# Designing a minibinder for a Nonomuraea sigma factor

The target is a sigma-70 family RNA polymerase sigma factor from an unclassified Nonomuraea, possibly a single domain of it.

Target sequence: MPPSIPDPGHFMDALIDARAVKPLIDALPPRGKHTLLLRFSADRSQAEIAGELGISQMHVSRILRAVLTQIRQALTAQ

Starting minibinder: SSEEWERIIESFRNAARELAKGVSDEEAQAIIKKLKAEVERLKDPEVKEKARWLLVQGAILLAIARGQ

Co-folded model of the target and the binder:
Amino acid sequence: MPPSIPDPGHFMDALIDARAVKPLIDALPPRGKHTLLLRFSADRSQAEIAGELGISQMHVSRILRAVLTQIRQALTAQ
Amino acid sequence: SSEEWERIIESFRNAARELAKGVSDEEAQAIIKKLKAEVERLKDPEVKEKARWLLVQGAILLAIARGQ
């Protein structure tokens, strides 16, 4: 079993080795970073994010899906 | 500032230990909610901002690990 994606019980160790995730976040445009912060730190729904940013909920969903896909691909391409 | 950073890192470690018990999605959300509240109680704005971004990174990794 390849151990490329951390399980829930080891996410702190993966955070300490955040070199895989942090550069990908830092490379996002400001709207992308803002969307991540609102969703994952401020616990806003996608509808609330859409209202705050003045974009569609579908656009918010596409941003979040693209970021998760990109990060997942970076973690598994090692 | 150093003291607050060490305390919040221990809170992250405690959350990781609880998640290792094979919890439900509801229990995982409760663990993360508690951790978020601890981050928001931090007084040093530099430590708080670093901890907020650590939360974002951890939440993304958790979502990926849980098949989302």

All structures here are modelled, so every effect on binding is a prediction, not a measurement.

## 1. L54M

How does predicted affinity change with L54M, in the binder's third helix? It falls. L54 rests against target L15, whereas the methionine design cannot be placed reliably on the target. Both side chains are hydrophobic, but flexible methionine may fill this spot less well than branched leucine.

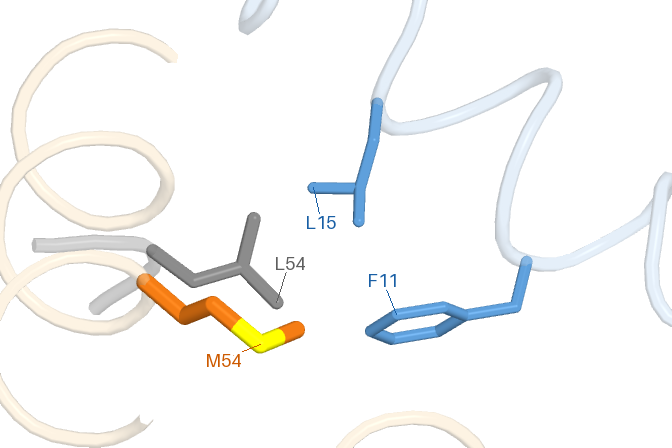
L54M near target F11 and L15, with the old side chain gray, the new one orange and target residues blue. Here and below, any dashes link polar atoms that lie close in one sampled model; the description keeps to bonds found in a majority of the models.

## 2. W53F

Is binding gained or reduced with W53F, also in helix 3? It is predicted to be gained. Tryptophan lies against target I25, K33 and L37, while phenylalanine meets target K22 instead. Binder Q57 also gains a hydrogen bond to the backbone of that lysine, so the smaller ring may let the helix settle more favorably. This becomes the working design.

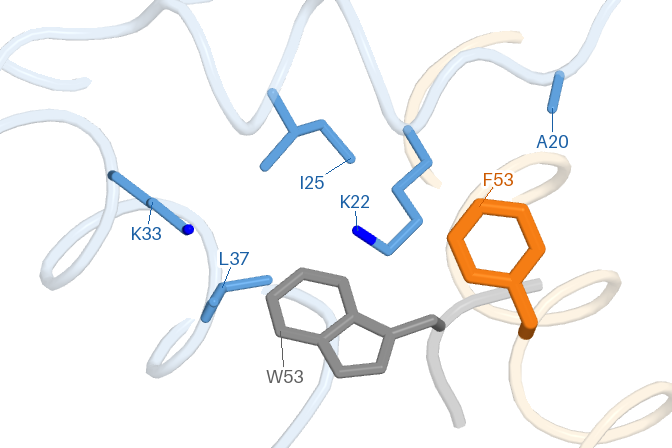
W53F with target K22, I25, K33 and L37.

## 3. F53M, A59D and I64M

Is there a binding penalty from combining F53M, A59D and I64M in helix 3? Yes, a large one is predicted. In the working design, F53 touches target K22, A59 touches F40, and I64 sits among L68, I71 and R72. The mutant has no dependable docked position. Aspartate may be unwelcome near the target's acidic D43, but no single mutation can be blamed.

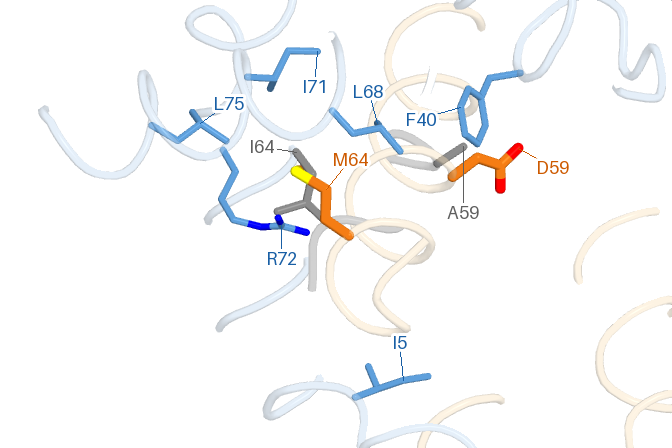
I64M and A59D with target F40, L68, I71 and R72.

## 4. A16M

Would A16M, in helix 1, outcompete the working design for the target? Plausibly not; they look evenly matched in the model. Alanine touches target M12, and methionine reaches F11 instead. Binder L19 and R66 pick up target I5 and P3, and binder Q57 hydrogen-bonds to the backbone of target L15. These additions bring no clear advantage, so A16 stays.

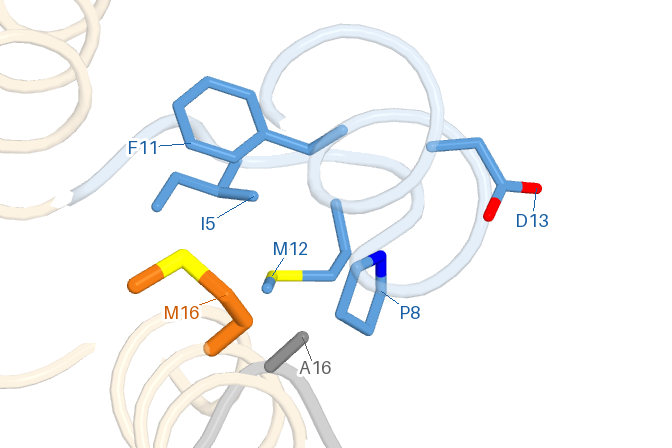
A16M with target P8, F11 and M12.

## 5. R66I

Which binds more strongly, the working design or R66I, near the end of helix 3? The working design does, by prediction, and the mutant's placement is uncertain. R66 has no persistent contact with the target, so the contacts do not explain the loss.

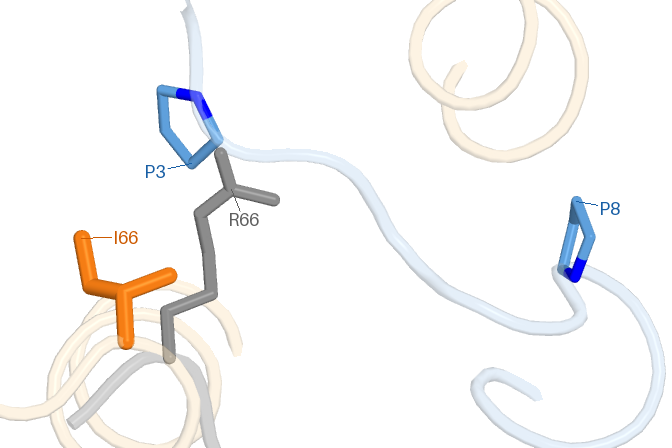
R66I with target P3 and P8.

## 6. Q57R

What happens to predicted affinity with Q57R in helix 3? It drops. Glutamine leans on target V21 and hydrogen-bonds to the backbone of K22. Arginine touches both residues but loses the bond. A likely reason is that its side chain can only donate hydrogen bonds, whereas glutamine can also accept one from a backbone NH.

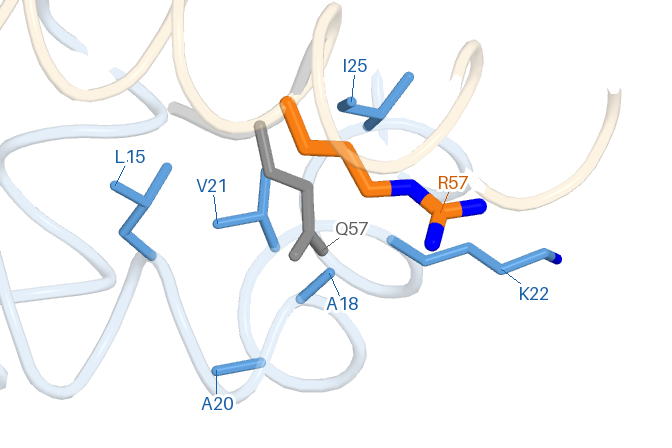
Q57R with target V21, K22 and I25.

## 7. R13Y, L54Y and A63G

Do R13Y in helix 1 and L54Y and A63G in helix 3 together raise or reduce binding? They reduce it sharply in the prediction, leaving no trustworthy pose. Beforehand, R13 has no stable partner, L54 meets target L15, and A63 meets target F40. Tyrosine adds bulk, and glycine removes a methyl group and tends to weaken helices, but these effects cannot be separated here.

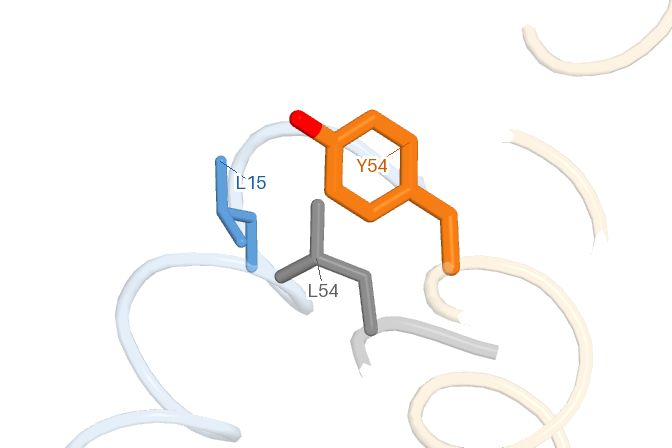
L54Y beside target L15.

## 8. I60A

Does I60A, in the middle of helix 3, carry a binding penalty? Yes, the predicted cost is severe. Isoleucine nestles among target I25, L36 and F40, and with alanine the model no longer finds a convincing complex. A lone methyl group probably leaves this hydrophobic pocket unfilled, which suggests that I60 is an anchor.

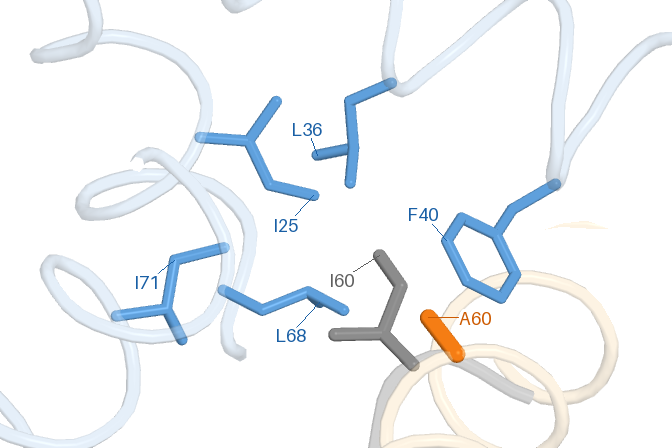
I60A laid onto the earlier design's pose, with target I25, L36, F40, L68 and I71.

## 9. G58A

Could G58A, in helix 3, beat the working design to the target? Probably not, as their predicted binding is similar. Glycine only grazes target F11 and L15, while alanine sits against L15. Binder L19 also reaches target I5, and binder R66 hydrogen-bonds to the backbone of target P3. The methyl group seems to fit without helping, and G58 remains.

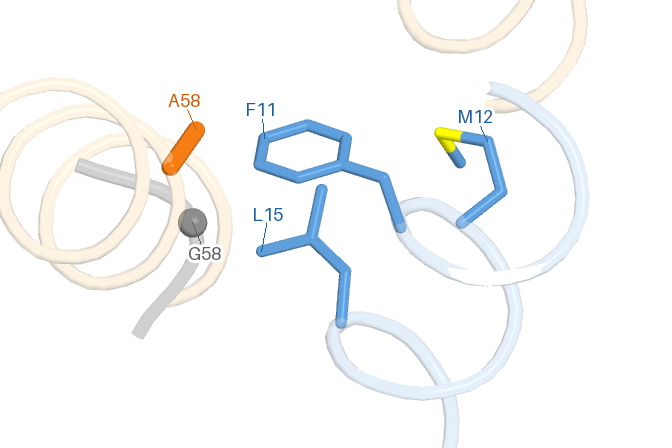
G58A with target F11, M12 and L15.

## 10. I9V

Which is the stronger binder, I9V in helix 1 or the working design? Neither; they are predicted to be about equivalent. Valine keeps isoleucine's contact with target I16, so the extra carbon appears dispensable. The working design is unchanged.

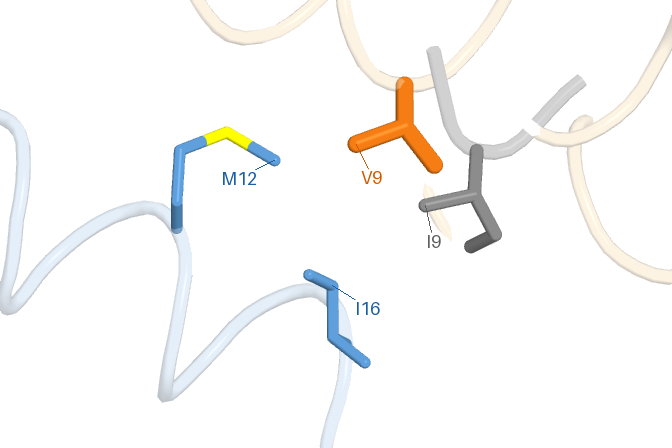
I9V with target M12 and I16.

## 11. R13H

How does predicted affinity respond to R13H in helix 1? It holds steady. Arginine has no lasting target contact, whereas histidine lies against target M12 and I16, and binder I64 gains target I5. Once again, added contacts need not improve a design, and R13 is kept.

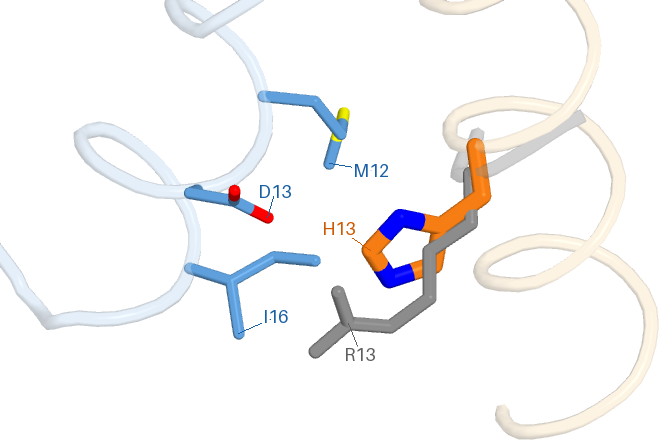
R13H with target M12, D13 and I16.

## 12. F53N

Is binding gained or lost with F53N in helix 3? The model says some is lost. Phenylalanine rests on target K22, but asparagine finds no regular partner. The binder shifts, losing both the hydrogen bond from its Q57 to the target's K22 backbone and the contact of its A59 with target F40. With tryptophan also faring worse than phenylalanine, this position seems to suit a medium-sized nonpolar ring.

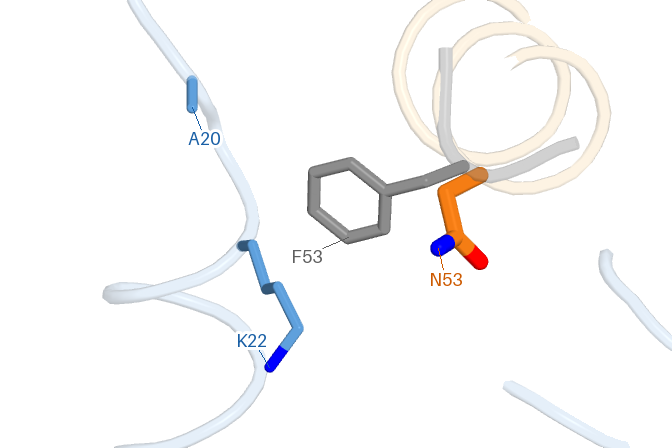
F53N with target A20 and K22.

## 13. I9M

Is there any binding penalty from I9M in helix 1? None is predicted, and no bonus either. Methionine gives up isoleucine's contact with target I16 and merely brushes M12. Together with the valine result, this suggests that position 9 contributes little. I9 stays.

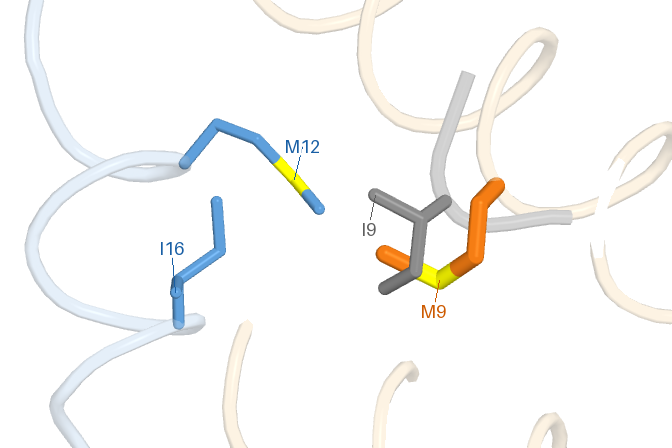
I9M with target M12 and I16.

## 14. K36A

Would K36A, in helix 2, outcompete the working design? No, the prediction is that it would lose. Lysine forms a salt bridge with D43, in a target loop, while alanine is short and uncharged and makes no sustained contact. The lost charge pair is the likely cause.

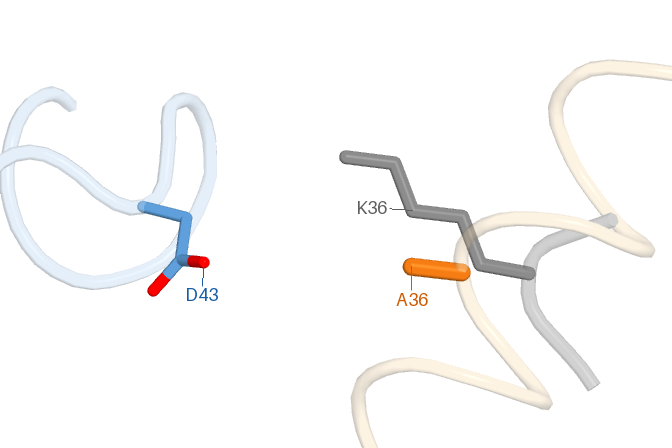
K36A with target D43.

## 15. A59K

Which holds the target more strongly, the working design or A59K in helix 3? The mutant does, by a wide predicted margin. Alanine simply touches target F40. Lysine keeps that contact, hydrogen-bonds to the F40 backbone and forms a salt bridge with target D43. Its hydrocarbon stem and charged tip seem well matched to an aromatic residue with an acid nearby. This is now the working design.

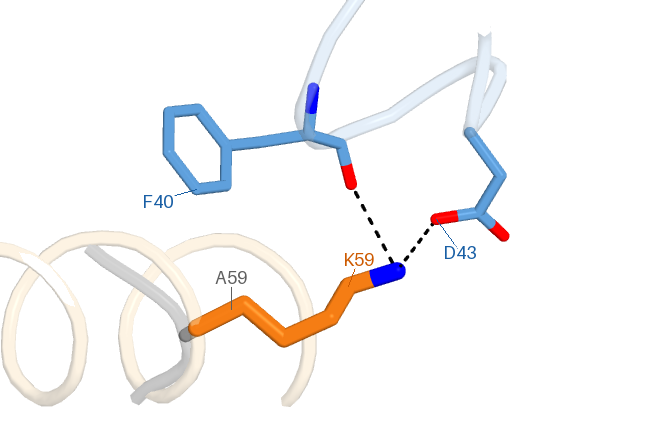
A59K with target F40 and D43.

## 16. L61N

What does L61N, in helix 3, do to predicted affinity? It lowers it. Leucine presses against target F11, A14 and V21, whereas asparagine only skims V21 and L75. The pose moves, and binder A20 and L54 lose target P8 and L15, respectively. A polar amide is probably a poor match for this greasy patch.

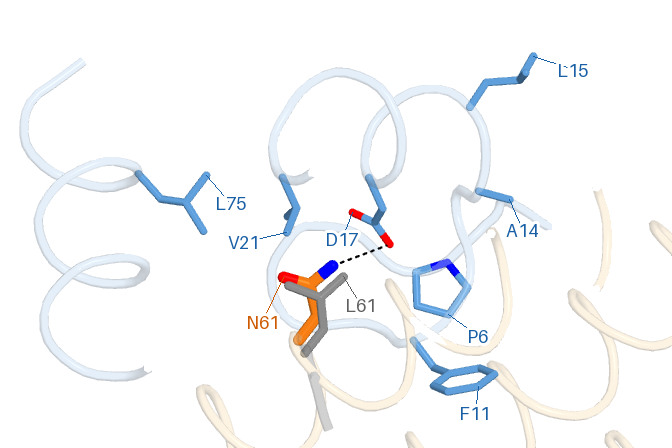
L61N with target F11, A14, V21 and L75.

## 17. K59R

Is binding strengthened or weakened by K59R in helix 3? It is weakened in the model. Arginine preserves lysine's contact with target F40, the hydrogen bond to its backbone and the salt bridge with D43. However, it also brings its positive charge close to target R39, and binder A20 loses target P8. Repulsion may explain why this conservative swap costs something.

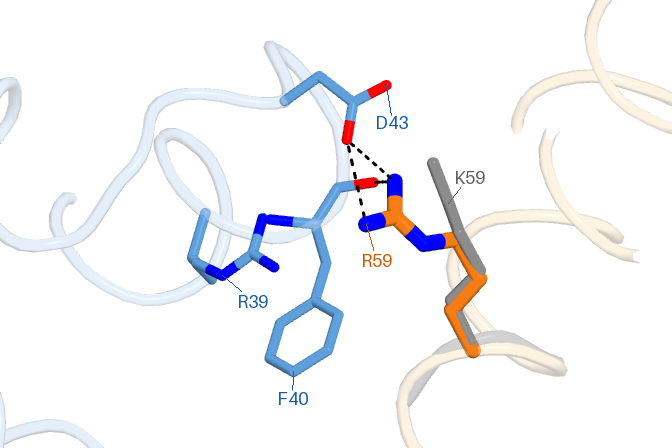
K59R with target R39, F40 and D43.

## 18. I64W

Does binding pay a price for I64W in helix 3? Yes, a steep one is predicted. Isoleucine fits against target L68, I71 and R72; tryptophan keeps R72 but trades the others for F11, and the binder moves. Binder R13 gains a salt bridge with target D13, and binder L54 reaches target I16, but binder R13, A16 and L61 lose target M12, F11 and V21, respectively. The large ring probably cannot fit where isoleucine does.

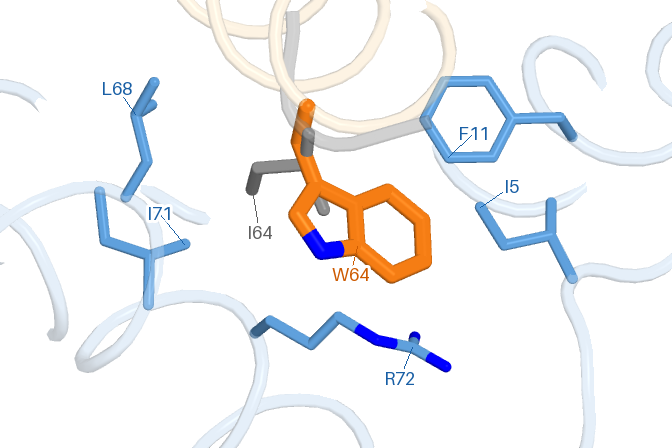
I64W with target F11, L68, I71 and R72.

## 19. K34A, L54K and Q57E

Would a design with K34A in helix 2 and L54K and Q57E in helix 3 outcompete the working design? Yes, by prediction it plausibly would. Position 34 has no consistent target contact before or after. At 54, leucine's nonpolar contact with target L15 gives way to a hydrogen bond from lysine to that residue's backbone. E57, like glutamine, touches target V21 and hydrogen-bonds to the K22 backbone.

Elsewhere, binder R13 moves from target M12 to I16, and binder A16 and A20 lose target F11 and P8. The polar contacts may account for the gain, but none of these mutations is tested alone. All three are carried forward.

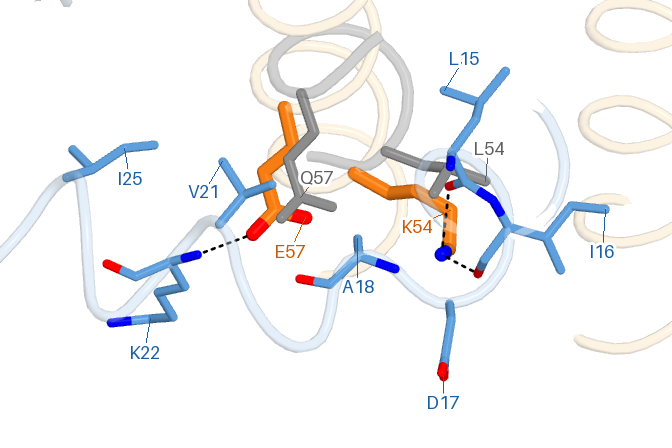
Q57E and L54K with target L15, V21 and K22.

## What this target asks of a binder

The best design carries K34A, W53F, L54K, Q57E and A59K. It is predicted to bind far better than the starting design, and its interface is modelled with confidence.

Final sequence: SSEEWERIIESFRNAARELAKGVSDEEAQAIIKALKAEVERLKDPEVKEKARFKLVEGKILLAIARGQ

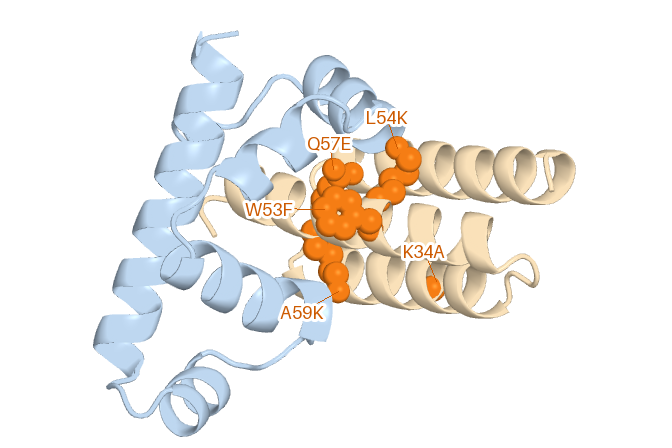
The final complex, with the target pale blue, the binder pale orange and side chains that differ from the start as orange spheres.

The predictions favor an interface carried by binder helix 3, with branched hydrophobic side chains at its center. I60 fills the pocket at target I25, L36 and F40; L61 covers F11, L15 and V21; and I64 meets L68, I71 and R72. Binder V56 and A63 add contact with target F40, and phenylalanine is the best residue tried at 53, beside target K22.

Around that center, the predictions favor lysines at binder positions 36 and 59, both paired with target D43, with K59 giving the largest gain. At 57, glutamine or glutamate can hydrogen-bond to the target's K22 backbone. K54 bonds to the target's L15 backbone, though it is supported only as part of a combination. The single mutations tried at binder positions 9, 13, 16 and 58 make little difference.

The predictions argue against shrinking I60, putting a bulky ring at 64, placing asparagine at 53 or 61, or using arginine at 57 or 59. They also disfavor methionine at 54 and, for reasons the contacts do not show, isoleucine at 66.